# Substitutions in a minibinder against a Neiella HPF/RaiA family protein

The binder covers a largely helical surface of the HPF/RaiA family ribosome-associated protein from Neiella, where many arginines and lysines surround a few nonpolar side chains. The target sequence may represent one domain of the protein.

Target sequence: MLIVLQSAGAPLTPSLEDYIRRRINFSLARFSNEVRKIKVRVSDTAGAGGSYVKRCLIKVSLKNNADVTIEDVQDKAVLAVDRAAHRAKKTLLRRLTQRRRKNRFQGSRFSHSAA

Starting binder, 94 residues: SELEAIENYEFGPYSPATVRYMLRDLEIYAEYLRTGDRDAYLERLLALEDAADESVLREYYRYPDPEWMPEIVYIYRKGDAEAAIAAARRALAQ

All structures and binding effects are model predictions, and experiments might show otherwise.

Binder helix 3 lies along target K89 to R100 and reaches target R30 to E34, while helices 4 and 5 approach target R23, F26 and H86. Substitutions always refer to the binder. Each variant is built on and compared with the current lead, initially the starting design.

## 1. R62->F

R62->F leaves computed binding about level. In helix 4, the arginine only grazes target R23, whereas the phenylalanine rests against target L79. Binder L42 meanwhile loses contact with target L96, which may offset the gain. The substitution is not kept.

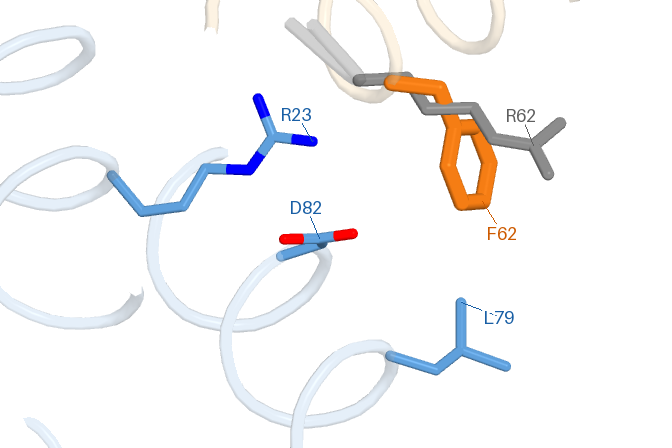
R62->F near target R23, L79 and D82, with the old side chain gray, the new one orange and target residues blue. The close-ups each come from a single predicted structure, whose polar contacts are dashed; the text goes by what most predictions agree on, which may be fewer bonds.

## 2. E49->F

E49->F is expected to hurt greatly, and the complex cannot be modelled reliably. The helix 3 glutamate hydrogen-bonds to target H86 and forms a salt bridge with target K89. Phenylalanine can do neither, and probably suits this basic patch poorly. The lead is unchanged.

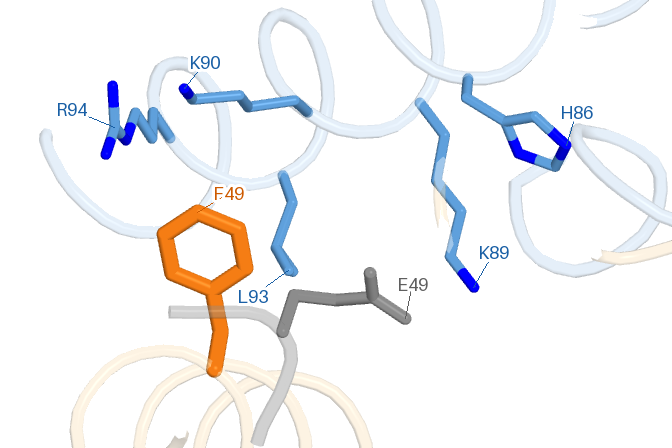
E49->F with target H86, K89, K90, L93 and R94.

## 3. E71->I

With E71->I, the modelled interface is essentially as good as before. Neither side chain at this helix 5 position makes lasting contact with the target, which may explain the tolerance, although binder M69 slips off target F26. The starting design remains the lead.

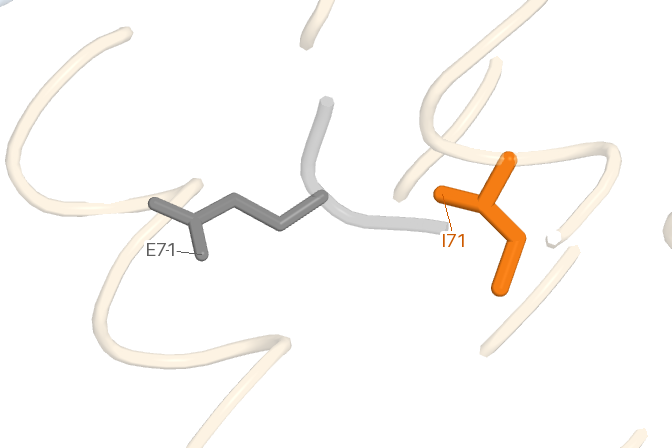
E71->I, with the old binder overlaid on the new pose and no target residue near enough to draw.

## 4. L46->F/Y61->D/M69->L

L46->F/Y61->D/M69->L is computed to be strongly unfavorable and gives no dependable pose. In the lead, L46 lies against target L93, R94 and T97, Y61 bridges target R23, H86 and K89, and M69 touches target F26. Helices 3, 4 and 5 all change together, so no single substitution can be blamed. None is retained.

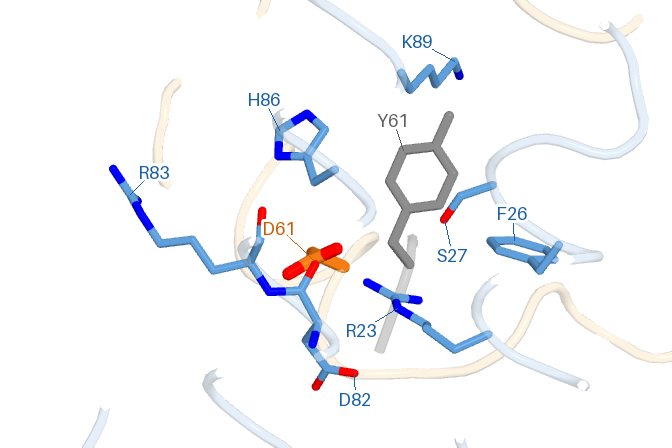
Y61->D overlaid on the earlier pose, with target R23, F26, H86 and K89.

## 5. L46->I/L57->Y/Y61->R

For L46->I/L57->Y/Y61->R, computed binding goes down sharply and the binder's placement becomes uncertain. The substitutions reshape the contact of L46 with target L93 and enlarge L57, which sits against target H86. Arginine at 61 would also bring positive charge near target R23 and K89. Repulsion is plausible but not isolated, and the variant is discarded.

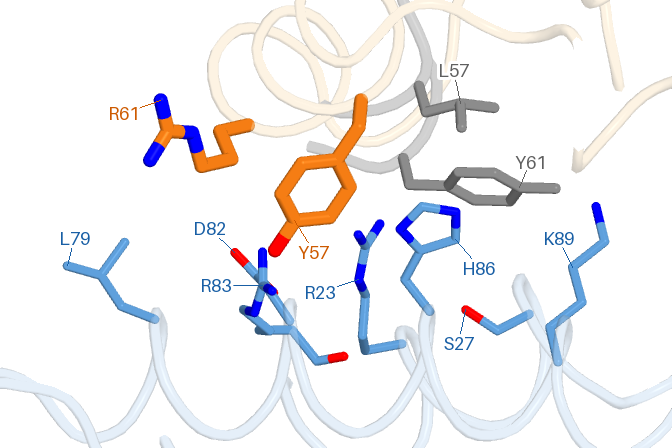
Y61->R and L57->Y overlaid on the earlier pose, with target R23, R83, H86 and K89.

## 6. R38->Y/E49->Y/M69->Y

The modelled interface deteriorates severely with R38->Y/E49->Y/M69->Y, leaving no trustworthy pose. In the lead, helix 3 residue R38 hydrogen-bonds to the backbone of target R30 and pairs with target E34. Tyrosines remove this charge and the one at 49, and add bulk near target F26. The loss at 49 alone might suffice, given variant 2. The lead stands.

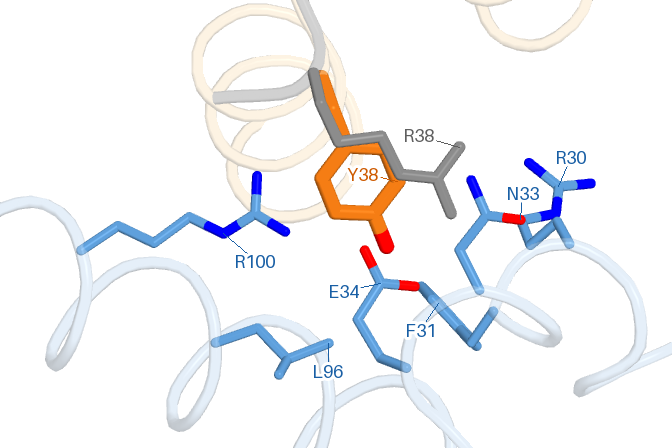
R38->Y overlaid on the earlier pose, with target R30, N33 and E34.

## 7. R38->E/L42->F/L45->I/L57->R

R38->E/L42->F/L45->I/L57->R is expected to hurt badly, and no clear binding arrangement emerges. Glutamate at 38 would face the like charge of target E34, and arginine at 57 would approach a basic region. The leucines that meet target F31 and L96 (L42) and target L93 (L45) also change shape. Any of these could contribute, and all are dropped.

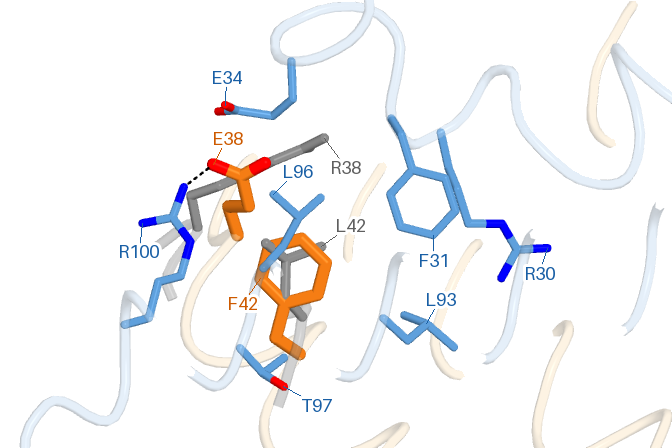
L42->F and R38->E with target R30, F31, E34, L93 and L96.

## 8. L57->I

With L57->I, computed binding goes up. Both side chains lie against target H86 from helix 4, so the contacts do not explain the gain. Isoleucine branches closer to the backbone and may seat the helix differently. This variant becomes the current lead.

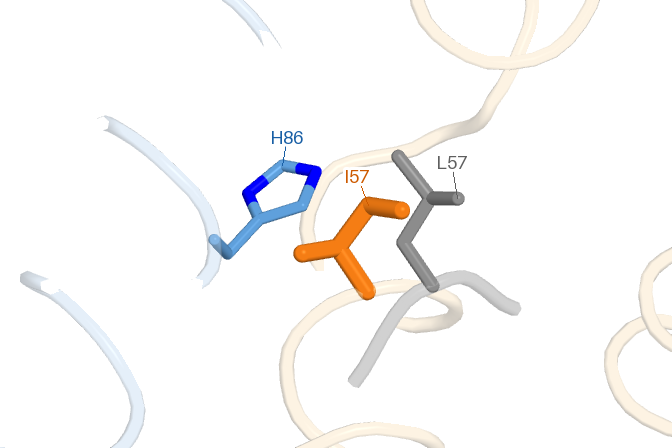
L57->I beside target H86.

## 9. Y60->W/Y61->T/R62->H/D65->W

Y60->W/Y61->T/R62->H/D65->W is computed to be unfavorable. W60 keeps the contact with target F26 and gains a backbone hydrogen bond to target R23, and W65 in the adjoining loop also reaches F26. H62 merely brushes target D82. T61 lies against target D82, R83 and H86 but lacks the tyrosine's hydrogen bonds to R23 and K89. Losing the lysine link may outweigh the extra aromatic packing. The lead is retained.

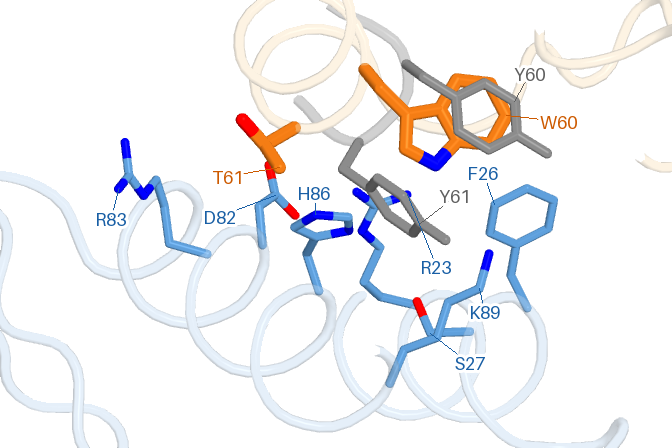
Y61->T and Y60->W with target R23, F26, D82, R83, H86 and K89.

## 10. L45->D/Y60->W/Y61->F/D65->E

Computed binding goes down steeply for L45->D/Y60->W/Y61->F/D65->E, and the pose is unresolved. Aspartate at 45 would put charge against nonpolar target L93, while F61 lacks the hydroxyl for bonding to target K89. Either seems a likelier cause than W60, which allowed a pose in variant 9, or the change at D65, which only skims target R22. Nothing is carried forward.

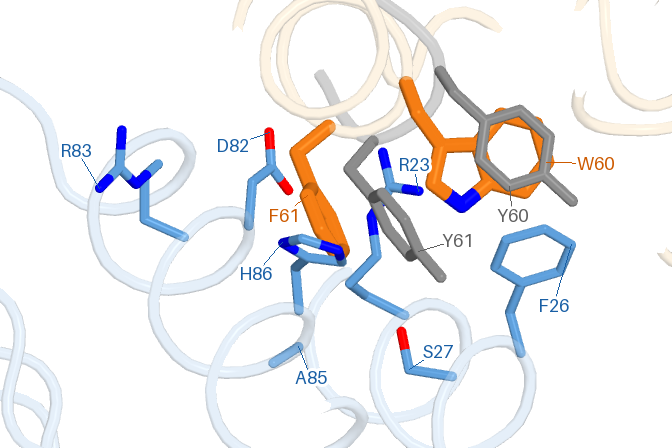
Y61->F and Y60->W overlaid on the earlier pose, with target R23, F26 and H86.

## 11. R44->A/R62->F/M69->E

The modelled interface improves with R44->A/R62->F/M69->E. E69 trades the methionine's contact with target F26 for a salt bridge with target R22, and F62 settles against target L79, D82 and R83. Position 44 in helix 3 has no persistent contact either way.

The substitutions all make the binder less positive, which should suit this basic surface. R62->F alone was neutral in the starting design, and individual contributions here are unresolved. All three enter the current lead.

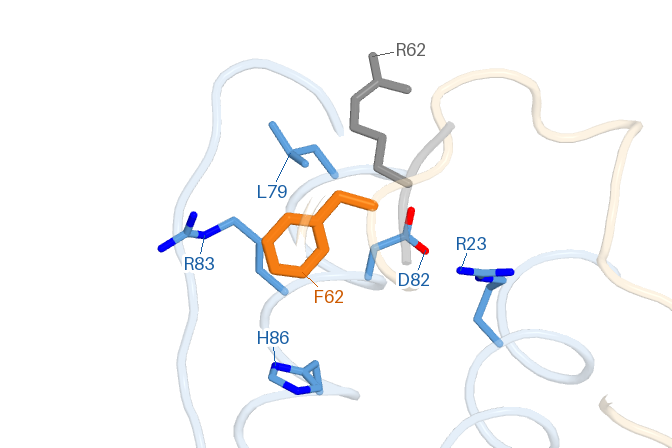
R62->F with target R23, L79, D82, R83 and H86.

## 12. Y29->F/A30->E/E49->D/Y61->D

Y29->F/A30->E/E49->D/Y61->D is expected to help. D49 gives up the hydrogen bond to target H86 but forms salt bridges with target K89 and K90. D61 now hydrogen-bonds to H86, pairs with K89 and keeps the backbone bond to target R23. Positions 29 and 30 in helix 2 stay clear of the target.

Elsewhere, binder Y32 gains a hydrogen bond to target N33 and binder P64 meets target R23 and F26, while some packing by I57, F62 and P66 is lost. Better charge pairing is a likely explanation. Y61->D also appeared in variant 4, so its value may depend on the accompanying residues. The whole set is adopted as the current lead.

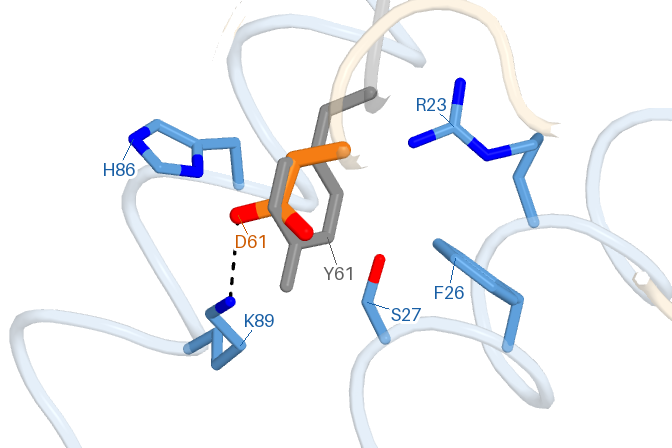
Y61->D with target R23, F26, H86 and K89.

## 13. Y41->F

Y41->F is computed to be highly unfavorable, with no reliable pose. This helix 3 tyrosine makes only marginal contact with target R30, too little to account for the effect. Its hydroxyl may support the binder's own structure. Y41 stays.

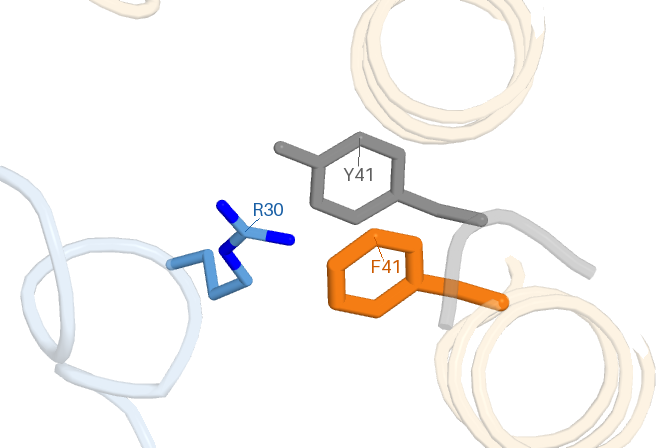
Y41->F beside target R30.

## 14. Y21->F

The modelled interface deteriorates markedly with Y21->F. The faint contact of this helix 2 residue with target K89 disappears, and binder I57 regains target H86. In helix 5, I72 leaves target F26, V73 leaves target N25, and Y76 loses its hydrogen bond to target R30. The hydroxyl may therefore help position that helix indirectly. Y21 is kept.

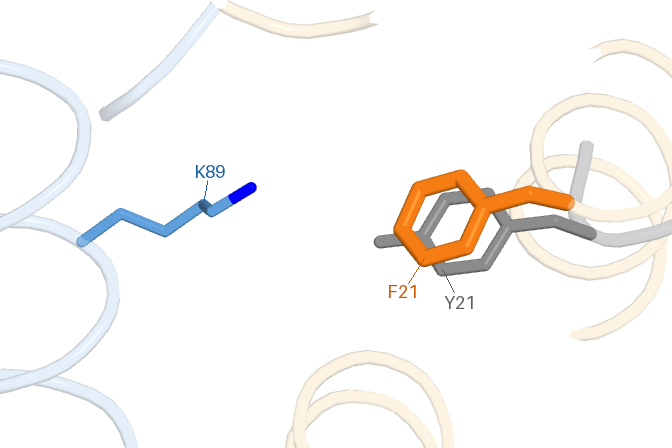
Y21->F beside target K89.

## 15. D49->E/D61->Y/F62->E/E69->M

With D49->E/D61->Y/F62->E/E69->M, computed binding goes down. Positions 49, 61 and 69 revert to their starting residues, giving up salt bridges to target K90, K89 and R22, respectively. E49 still pairs with K89, and E62 pairs with target R83 but loses the contacts of F62 with target R23 and H86. The new salt bridge apparently cannot make up for the combined losses, and the lead is unchanged.

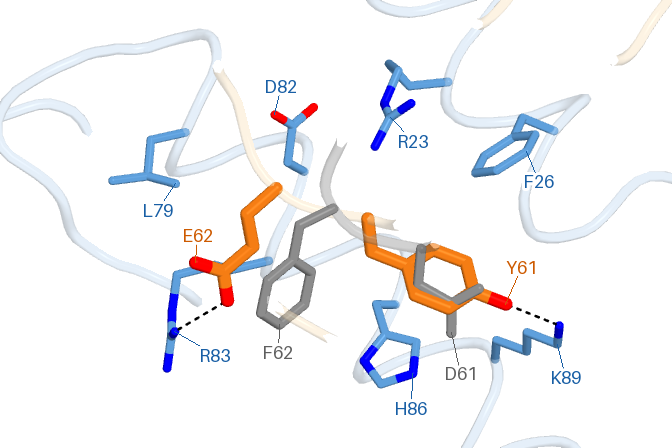
D61->Y and F62->E with target R23, F26, R83, H86 and K89.

## 16. D80->P

D80->P is expected to hurt substantially. Neither residue at this loop position holds a target contact, yet binder P64 and E69 come away from target F26, and binder R77 loses its hydrogen bond to target N25. Proline restricts the backbone and may displace the preceding helix 5. D80 is retained.

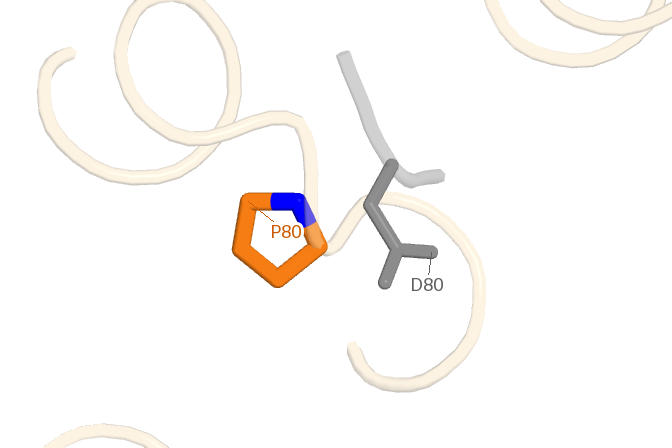
D80->P, with no target residue near enough to draw.

## 17. I57->L

For I57->L, computed binding goes down by a large margin. Isoleucine only grazes target H86, and leucine only grazes H86 and K90. In helix 3, however, binder D39 and D50 lose their salt bridges to target R100 and R94. Together with variant 8, this suggests that isoleucine acts through the arrangement of the helices. I57 stays.

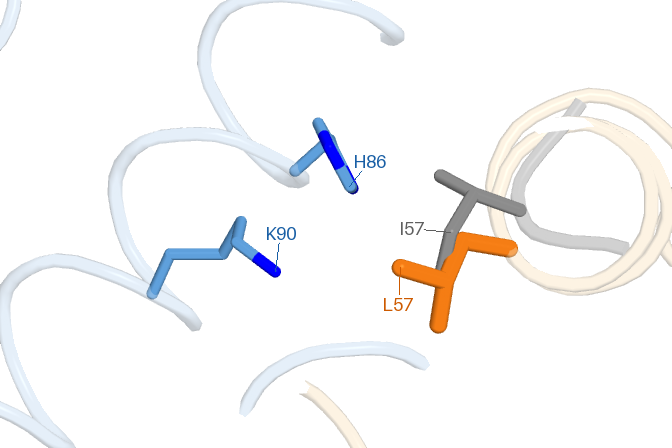
I57->L with target H86 and K90.

## The final design

Variant 12 is the best overall, with a confidently modelled interface and far better predicted binding than the starting design. It carries Y29->F/A30->E/R44->A/E49->D/L57->I/Y61->D/R62->F/M69->E.

Final sequence: SELEAIENYEFGPYSPATVRYMLRDLEIFEEYLRTGDRDAYLEALLALDDAADESVIREYDFYPDPEWEPEIVYIYRKGDAEAAIAAARRALAQ

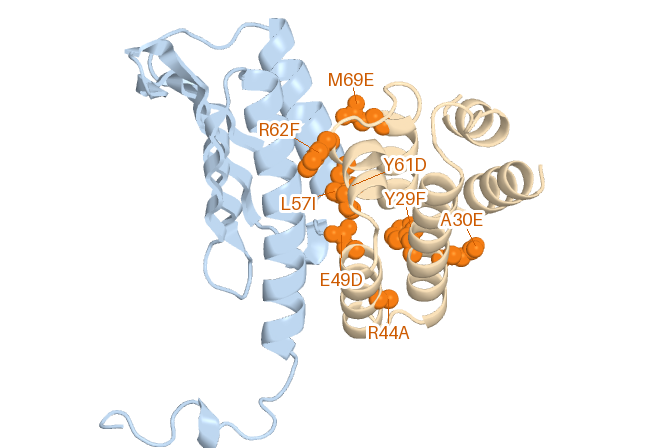
The final complex, with the target pale blue, the binder pale orange and side chains that differ from the start as orange spheres.

## What the target wants from a binder

The predictions favor acidic side chains facing the target's basic residues. Binder D49, D50 and D61 engage target H86, K89, K90 and R94, while E69 meets target R22, D25 meets target R30, and D39 and E43 meet target R100. The positive binder R38 suits the acidic target E34.

Nonpolar contacts complete the interface. Binder L42, L45 and L46 cover target F31, L93 and L96, binder Y60, P64 and I72 gather around target F26, and F62 lies against target R83 and H86. Many of these positions were changed only in combination or never, so their individual preferences are less certain.

Single substitutions support keeping isoleucine at 57, tyrosines at 21 and 41, and an acid at 49. The predictions argue against an aromatic ring at 49, proline at 80, and assuming that a residue with little target contact is free to change.